# Binder mutations at a site on a DUF1311 protein

A tryptophan, followed closely by a glycine-rich stretch, marks the binding site on the DUF1311 domain-containing protein of Parasedimentitalea marina. All structures here are models, and every effect on binding is predicted from them rather than measured.

Target sequence: MQADSIDDRRQCIGMSANACMEASPEGFTTIGMMQCIDSEREYWDGQLNQTYKLLKDAYKPQDAELDKMESSAPRMGPALRDMQRSWIAYRDATCDFEQSQWGGGSGGGPAVLSCLLRLTAFQSIFLLQTWSGE

Starting binder, 66 residues: MDDYNAFELQLYKAMAKHFAKELKEAKKKKKKSSSSEVEEEIEELEKQLSQAFRKLERLLKRMENQ

Structure prediction before any mutation:
């Protein structure tokens, strides 16, 4: 089984959004851009959530073993959760900042979604790297 | 290196083209029948076009460091 490399996955970011926008005359209107970008963002969000669940499920029995040993070692499940919550707050703040640069105008929609696409794809790849050991 | 730069480049170019087209149409409306609504539309489109060019400029600088 051949797994995609981290570099191969990073090279794919934006490709389906671009193909979507090029597929119709309306793809380069603000609404068209937003729809196409959001579709790819949803793909990466799905990949992120799937990998997060794999990590959480893998860490649960390991943390339970540390509980049995009455170990003071840091637990992996809570660390994963805290990291992801912090990342969500960072993502939202960063993309709110991007939106503010458009002054409430129609360019803000595509810009926010492009910011969300990039950050979600990068986080998805990071969790996949963590899962695969790469 | 980072293929996301290629997507962002196309996005900001498309936004600039879109806003320039809408600005041209809004100026035609003003010539036929000026109103505060049309003036506000023109001002907003000018701001959006300017921001798209600023984003293109920053992106091109970032790509030079590749």
């Amino acid at each position: 089984m051949q797994a995609d490399s981290i570099d191969d996955r990073r090279q794919c970011i934006g490709m389906s959004a671009n193909a979507c926008m090029e597929a119709s005359p309306e793809g380069f209107t603000t609404i068209g851009m937003m729809q196409c970008i959001d579709s790819e963002r949803e793909y990466w969000d799905g990949q992120l959530n799937q990998t997060y669940k794999l990590l959480k499920d893998a860490y649960k029995p390991q943390d339970a073993e540390l509980d049995k040993m009455e170990s003071s070692a840091p637990r992996m499940g809570p660390a994963l959760r805290d990291m992801q919550r912090s990342w969500i707050a960072y993502r939202d703040a960063t993309c709110d900042f991007e939106q503010s640069q458009w002054g409430g105008g129609s360019g803000g929609g595509p810009a926010v979604l492009s910011c969300l696409l990039r950050l979600t794809a990068f986080q998805s790849i990071f969790l996949l790297q963590t899962w695969s050991g790469e | 290196m980072d293929d996301y730069n290629a997507f962002e480049l196309q996005l900001y170019k498309a936004m600039a083209k879109h806003f320039a087209k809408e600005l041209k149409e809004a100026k035609k409306k003003k010539k036929k029948s000026s109103s505060s609504e049309v003036e506000e539309e023109i001002e907003e489109l000018e701001k959006q076009l300017s921001q798209a060019f600023r984003k293109l400029e920053r992106l091109l600088k970032r790509m030079e460091n590749q």

The binder's first helix lays Y4, F7, L11, M15, H18 and F19 along the target. Its second helix brings Q48, Q51 and K55 to that tryptophan, W102. Each mutant is built from the working design, the best so far, and compared with it. All mutations are in the binder.

## 1. Y4->W + K55->T

Binder Y4 packs against target I13, L117 and R118 and hydrogen-bonds to S114, while K55 forms a salt bridge with target E98 and contacts Q101 and W102. The pair renders the binder neither more nor less potent in prediction, and is not kept. W4 preserves the packing without the hydrogen bonds, and T55 only grazes W102. Binder R58 takes over the bridge to E98, which may offset the losses.

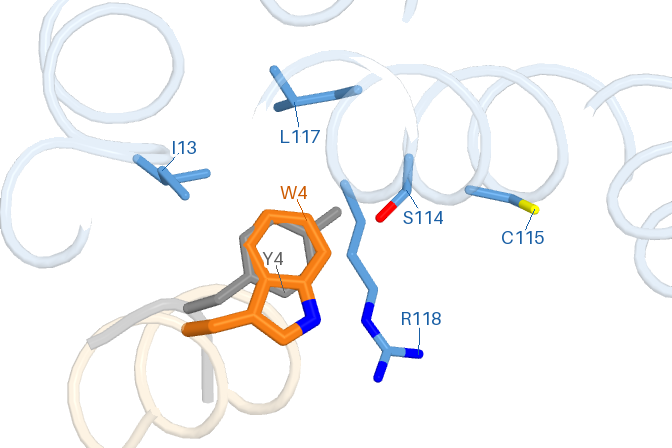
Y4->W beside target I13, S114, L117 and R118, with the old side chain gray, the new one orange and target residues blue. Only one of the repeated predictions is pictured each time, with dashes for its possible hydrogen bonds; the text goes by what most predictions agree on, which may be fewer bonds.

## 2. D2->P + F19->L

D2, in the binder's opening loop, brushes target F122, and F19 rests on target T30 and G107. The mutant is predicted to underperform the working design by a wide margin. P2 makes no stable contact, L19 just reaches target S106, and the second helix loses three hydrogen bonds. Leucine may be too small to span T30 and G107, though proline could also contribute.

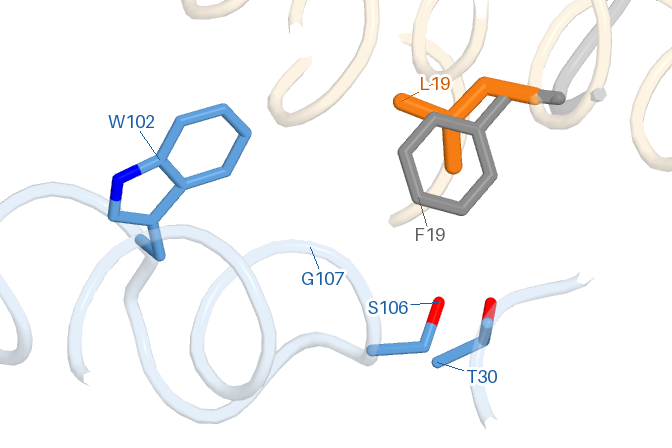
F19->L with target T30, W102, S106 and G107.

## 3. E8->S + A14->Y + F19->H

In the first helix, E8 lightly touches target R118, A14 grazes F28 and M33, and F19 covers T30 and G107. Should all three be replaced, recognition is expected to deteriorate sharply. The mutant has no reliable modelled placement. Crowding by tyrosine and the greater polarity of histidine are plausible but unseparated causes.

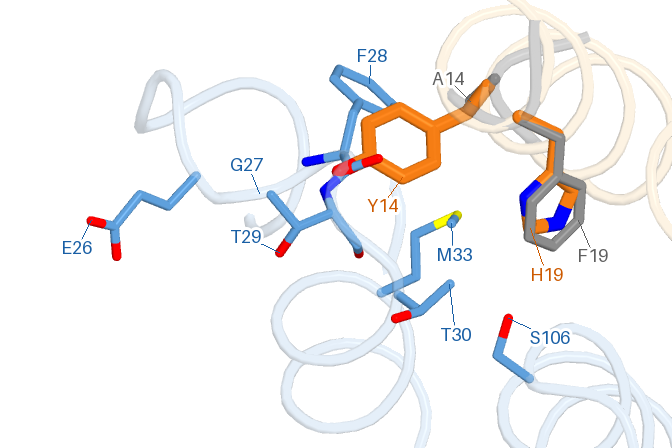
A14->Y and F19->H, laid onto the earlier design's pose, near target F28, T29, T30 and M33.

## 4. L11->T

Binder L11, midway along the first helix's contact face, packs against target I37. The substitution greatly reduces predicted affinity. T11 makes only glancing contact with target M21, M33 and I37, and binder M15 loses target G107. A short, polar side chain probably leaves this hydrophobic patch underfilled, and threonine also suits a helix less well.

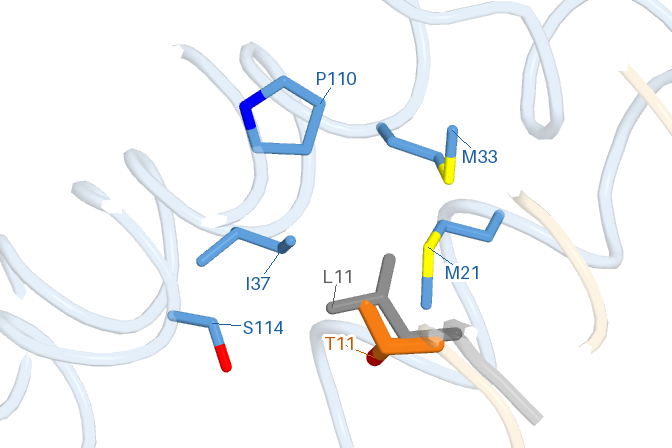
L11->T among target M21, M33 and I37.

## 5. F7->L + F19->N

Binder F7 sits among target G14, A17, N18, M21, I37 and L117, and F19 lies three turns away on T30 and G107. By the computed ranking, this pair is a major loss for binding. No dependable pose emerges. Removing a ring from each end of the hydrophobic face likely undermines docking, although neither mutation is tested alone.

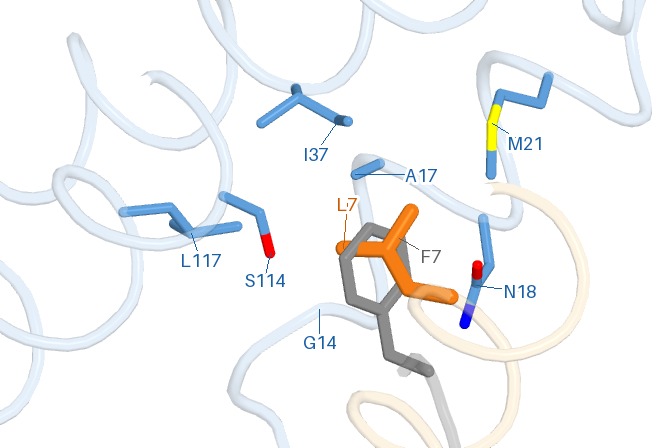
F7->L surrounded by target G14, A17, N18, M21, I37 and L117.

## 6. H18->Y

H18, late in the binder's first helix, packs against target T29. Tyrosine renders the binder more potent in prediction, and this mutant becomes the working design. Y18 keeps T29 and adds T30. Its larger ring probably buries more of the two threonines' surface.

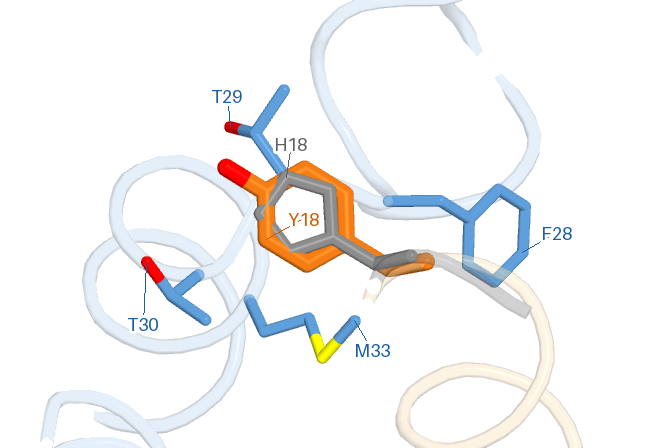
H18->Y next to target F28, T29, T30 and M33.

## 7. D3->W + E44->L

Binder D3 lies against target Q11, and E44, in the second helix, skims W102 and G105. The mutant roughly matches the working design in predicted binding and is set aside. W3 packs on target Q11, C12 and M15 and forms a backbone hydrogen bond with Q11, while L44 meets G103 and G105. However, binder Y18 loses both threonines, so gains at one end of the helix may cancel losses at the other.

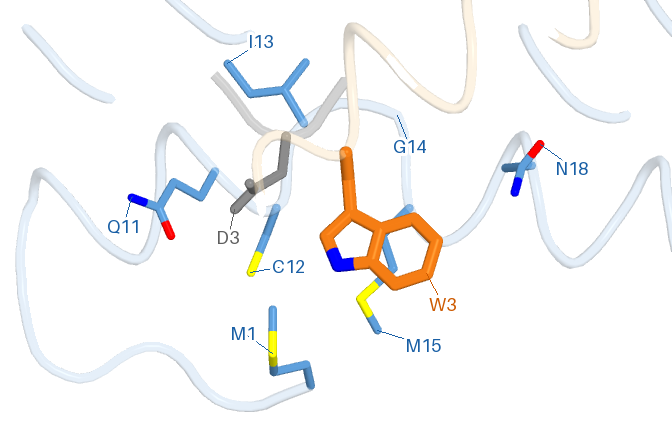
D3->W near target Q11, C12 and M15, with the old binder laid onto the new pose.

## 8. Y4->L + Y12->K

Binder Y4 hydrogen-bonds to target S114 and packs on R118, whereas Y12 has only marginal contact with E98 and W102. With both replaced, recognition is expected to deteriorate severely. The mutant cannot be placed with confidence. Leucine lacks the flat ring shared by tyrosine and the tolerated tryptophan, which may matter, but K12 could share the blame.

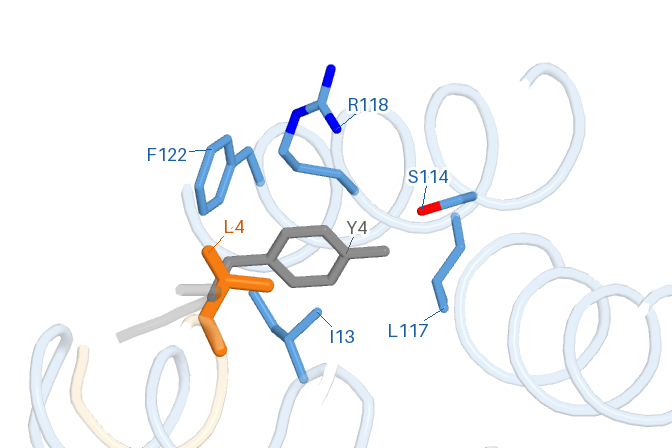
Y4->L with target I13, S114, L117 and R118.

## 9. E44->R

Binder E44 sits at the edge of the interface, just touching target W102 and G105. Reversing its charge strongly reduces predicted affinity. R44 has no persistent target contact, and binder K55 loses its hydrogen bond to Q101. These small changes do not explain so large an effect.

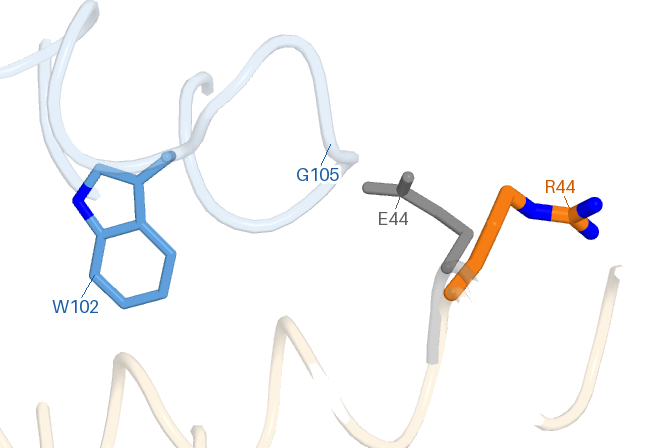
E44->R near target W102 and G105.

## 10. D3->E + Y4->L + A52->V

Binder D3 contacts target Q11, Y4 engages S114 and R118, and A52, in the second helix, packs against W102. The set amounts to a large predicted loss for binding. E3 and V52 keep their partners, but L4 packs on R118 and F122 with no hydrogen bonds to S114. Binder F7 also loses target M21, and L11 loses M33 and I37. Leucine at position 4 is the likeliest cause, as it is shared with mutant 8.

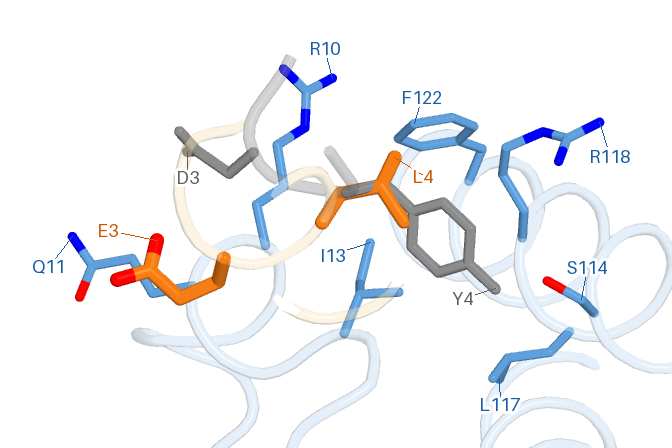
Y4->L and D3->E near target Q11, S114, R118 and F122.

## 11. D3->G + Q10->F + A52->S

Binder D3 rests on target Q11, Q10 scarcely reaches N18, and A52 packs against W102. These mutations render the binder more potent in prediction, and all three join the working design. F10 spreads over target N18, M21, E22 and F28, G3 makes a backbone hydrogen bond with R10, and S52 only brushes W102. The ring's coverage of a largely unused surface is an attractive explanation, but no mutant isolates it.

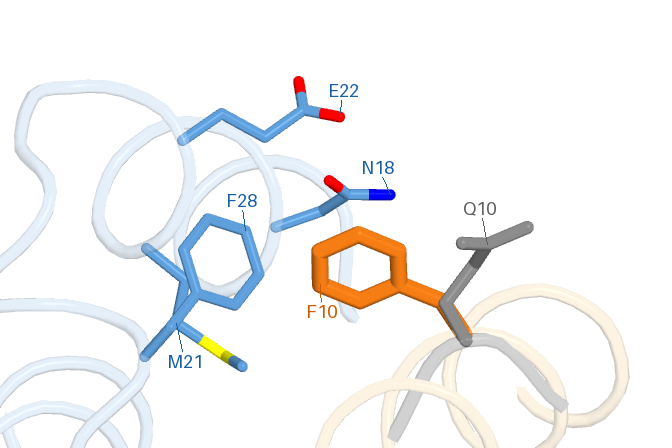
Q10->F with target N18, M21, E22 and F28.

## 12. M1->S + N5->T

The binder's terminal M1 grazes target Q11, and N5, in the first helix, has no stable contact. The mutant is predicted to outperform the working design and replaces it. S1 forms a hydrogen bond to Q11 involving the backbone, T5 remains free of the target, and binder Y4 gains packing on S114. The start of the helix may seat better, though the evidence is thin.

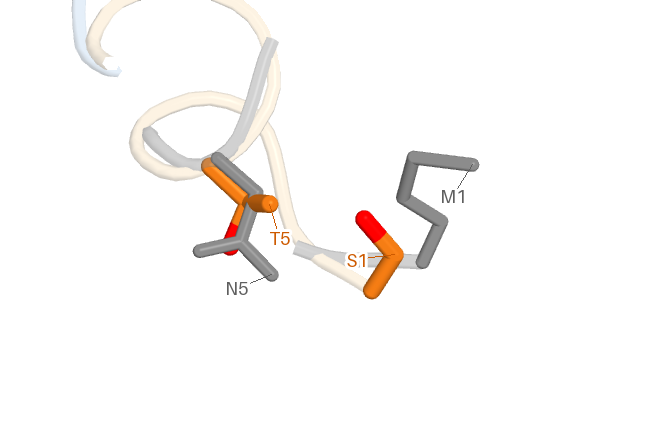
M1->S and N5->T, with no target residue close enough to be drawn.

## 13. D2->N + Y4->R + F10->L

Binder D2 now packs on target R10 and F122, Y4 engages I13, S114 and R118, and F10 covers N18, M21, E22 and F28. Should these three change, recognition is expected to deteriorate greatly. N2 loses its contacts, L10 retains only a light touch on N18, and R4 places a positive charge beside target R118. The G3 hydrogen bond and K55 salt bridge also disappear. Charge repulsion and lost aromatic packing probably both contribute.

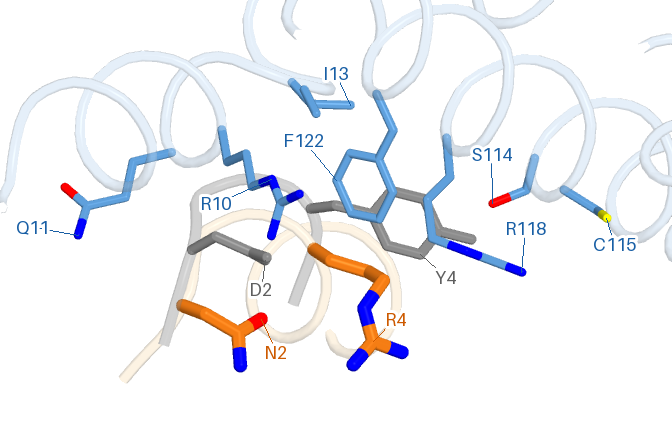
Y4->R and D2->N near target R10, S114, R118 and F122.

## 14. A14->S + K55->R

Binder A14 packs against target F28, while K55 pairs with E98 and hydrogen-bonds to Q101. The substitutions are about neutral for predicted affinity and are not carried forward. S14 still meets F28, and R55 keeps the salt bridge without the bond to Q101. Preserving small size at one position and charge at the other appears sufficient.

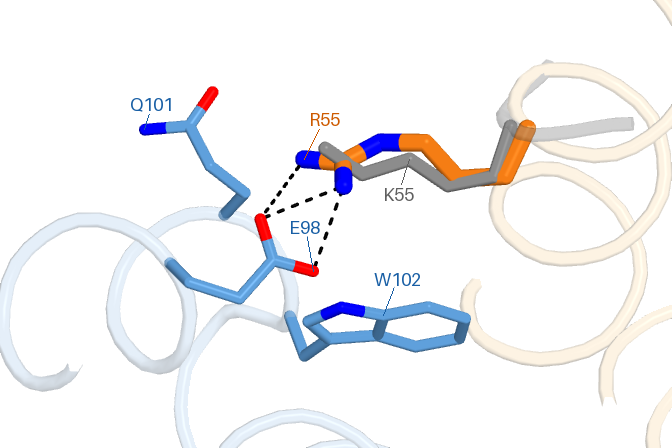
K55->R with target E98, Q101 and W102.

## 15. S52->L

Binder S52 lies in the second helix, in faint contact with target W102. Leucine here is a predicted loss for binding. L52 does pack against the tryptophan, but binder K55 loses its hydrogen bond to Q101. The extra bulk may nudge the helix out of position, consistent with the poor showing of the mutant containing V52.

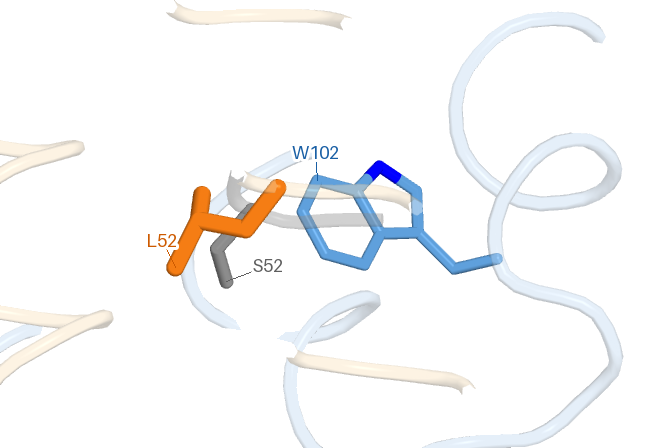
S52->L beside target W102.

## 16. Y4->H + Y18->F + Q48->S

Binder Y4 contacts target I13, S114 and R118, Y18 covers T29 and T30, and Q48 packs on G105 and hydrogen-bonds to the backbone of W102 and G107. Together the mutations render the binder far less potent in prediction. H4 preserves the tyrosine's contacts, but F18 trades T30 for M33, and binder F19 also loses T30. The shorter S48 bonds only to the S106 backbone. The changes at 18 and 48 therefore seem the likelier causes.

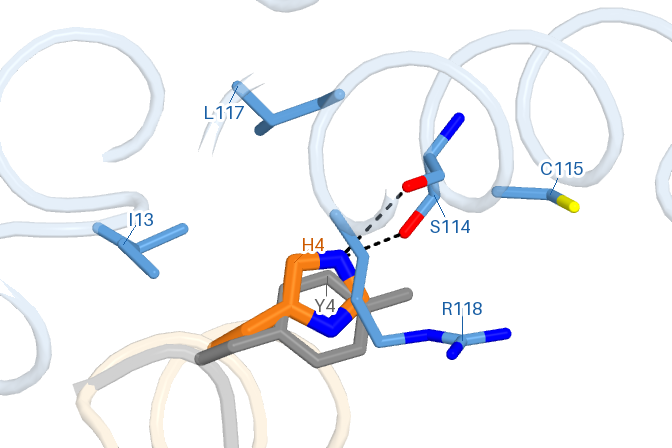
Y4->H with target I13, S114, L117 and R118.

## What the target wants from a binder

The best design is mutant 12, which carries M1->S + D3->G + N5->T + Q10->F + H18->Y + A52->S. Its modelled interface is confident, and its predicted binding is far better than that of the starting binder.

Final sequence: SDGYTAFELFLYKAMAKYFAKELKEAKKKKKKSSSSEVEEEIEELEKQLSQSFRKLERLLKRMENQ

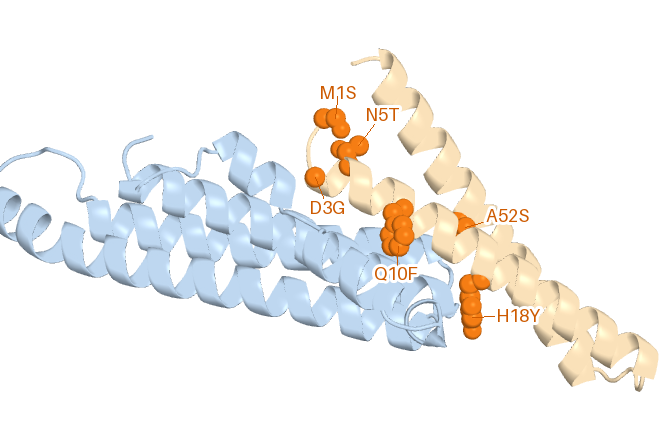
The final complex, with the target pale blue, the binder pale orange and side chains that differ from the start as orange spheres.

The predictions favor a first helix with a continuous aromatic and hydrophobic face. Binder position 4 suits a ring against target I13 and R118, with tyrosine also bonding to S114. Phenylalanines at 7 and 10 flank target N18 and M21, leucine at 11 covers M33 and I37, and the unvaried methionine at 15 reaches W102. Tyrosine at 18 and phenylalanine at 19 meet target T30. On the second helix, the models favor glutamines at 48 and 51 for bonding to the target backbone, a small residue at 52, and a positive charge within reach of target E98.

The clearest things to avoid, each predicted from a single mutation, are threonine at 11, arginine at 44 and leucine at 52. Combined mutants also argue, less directly, against removing the rings at 4, 7, 10 and 19, adding bulk at 14, shortening Q48, or placing a positive charge beside target R118.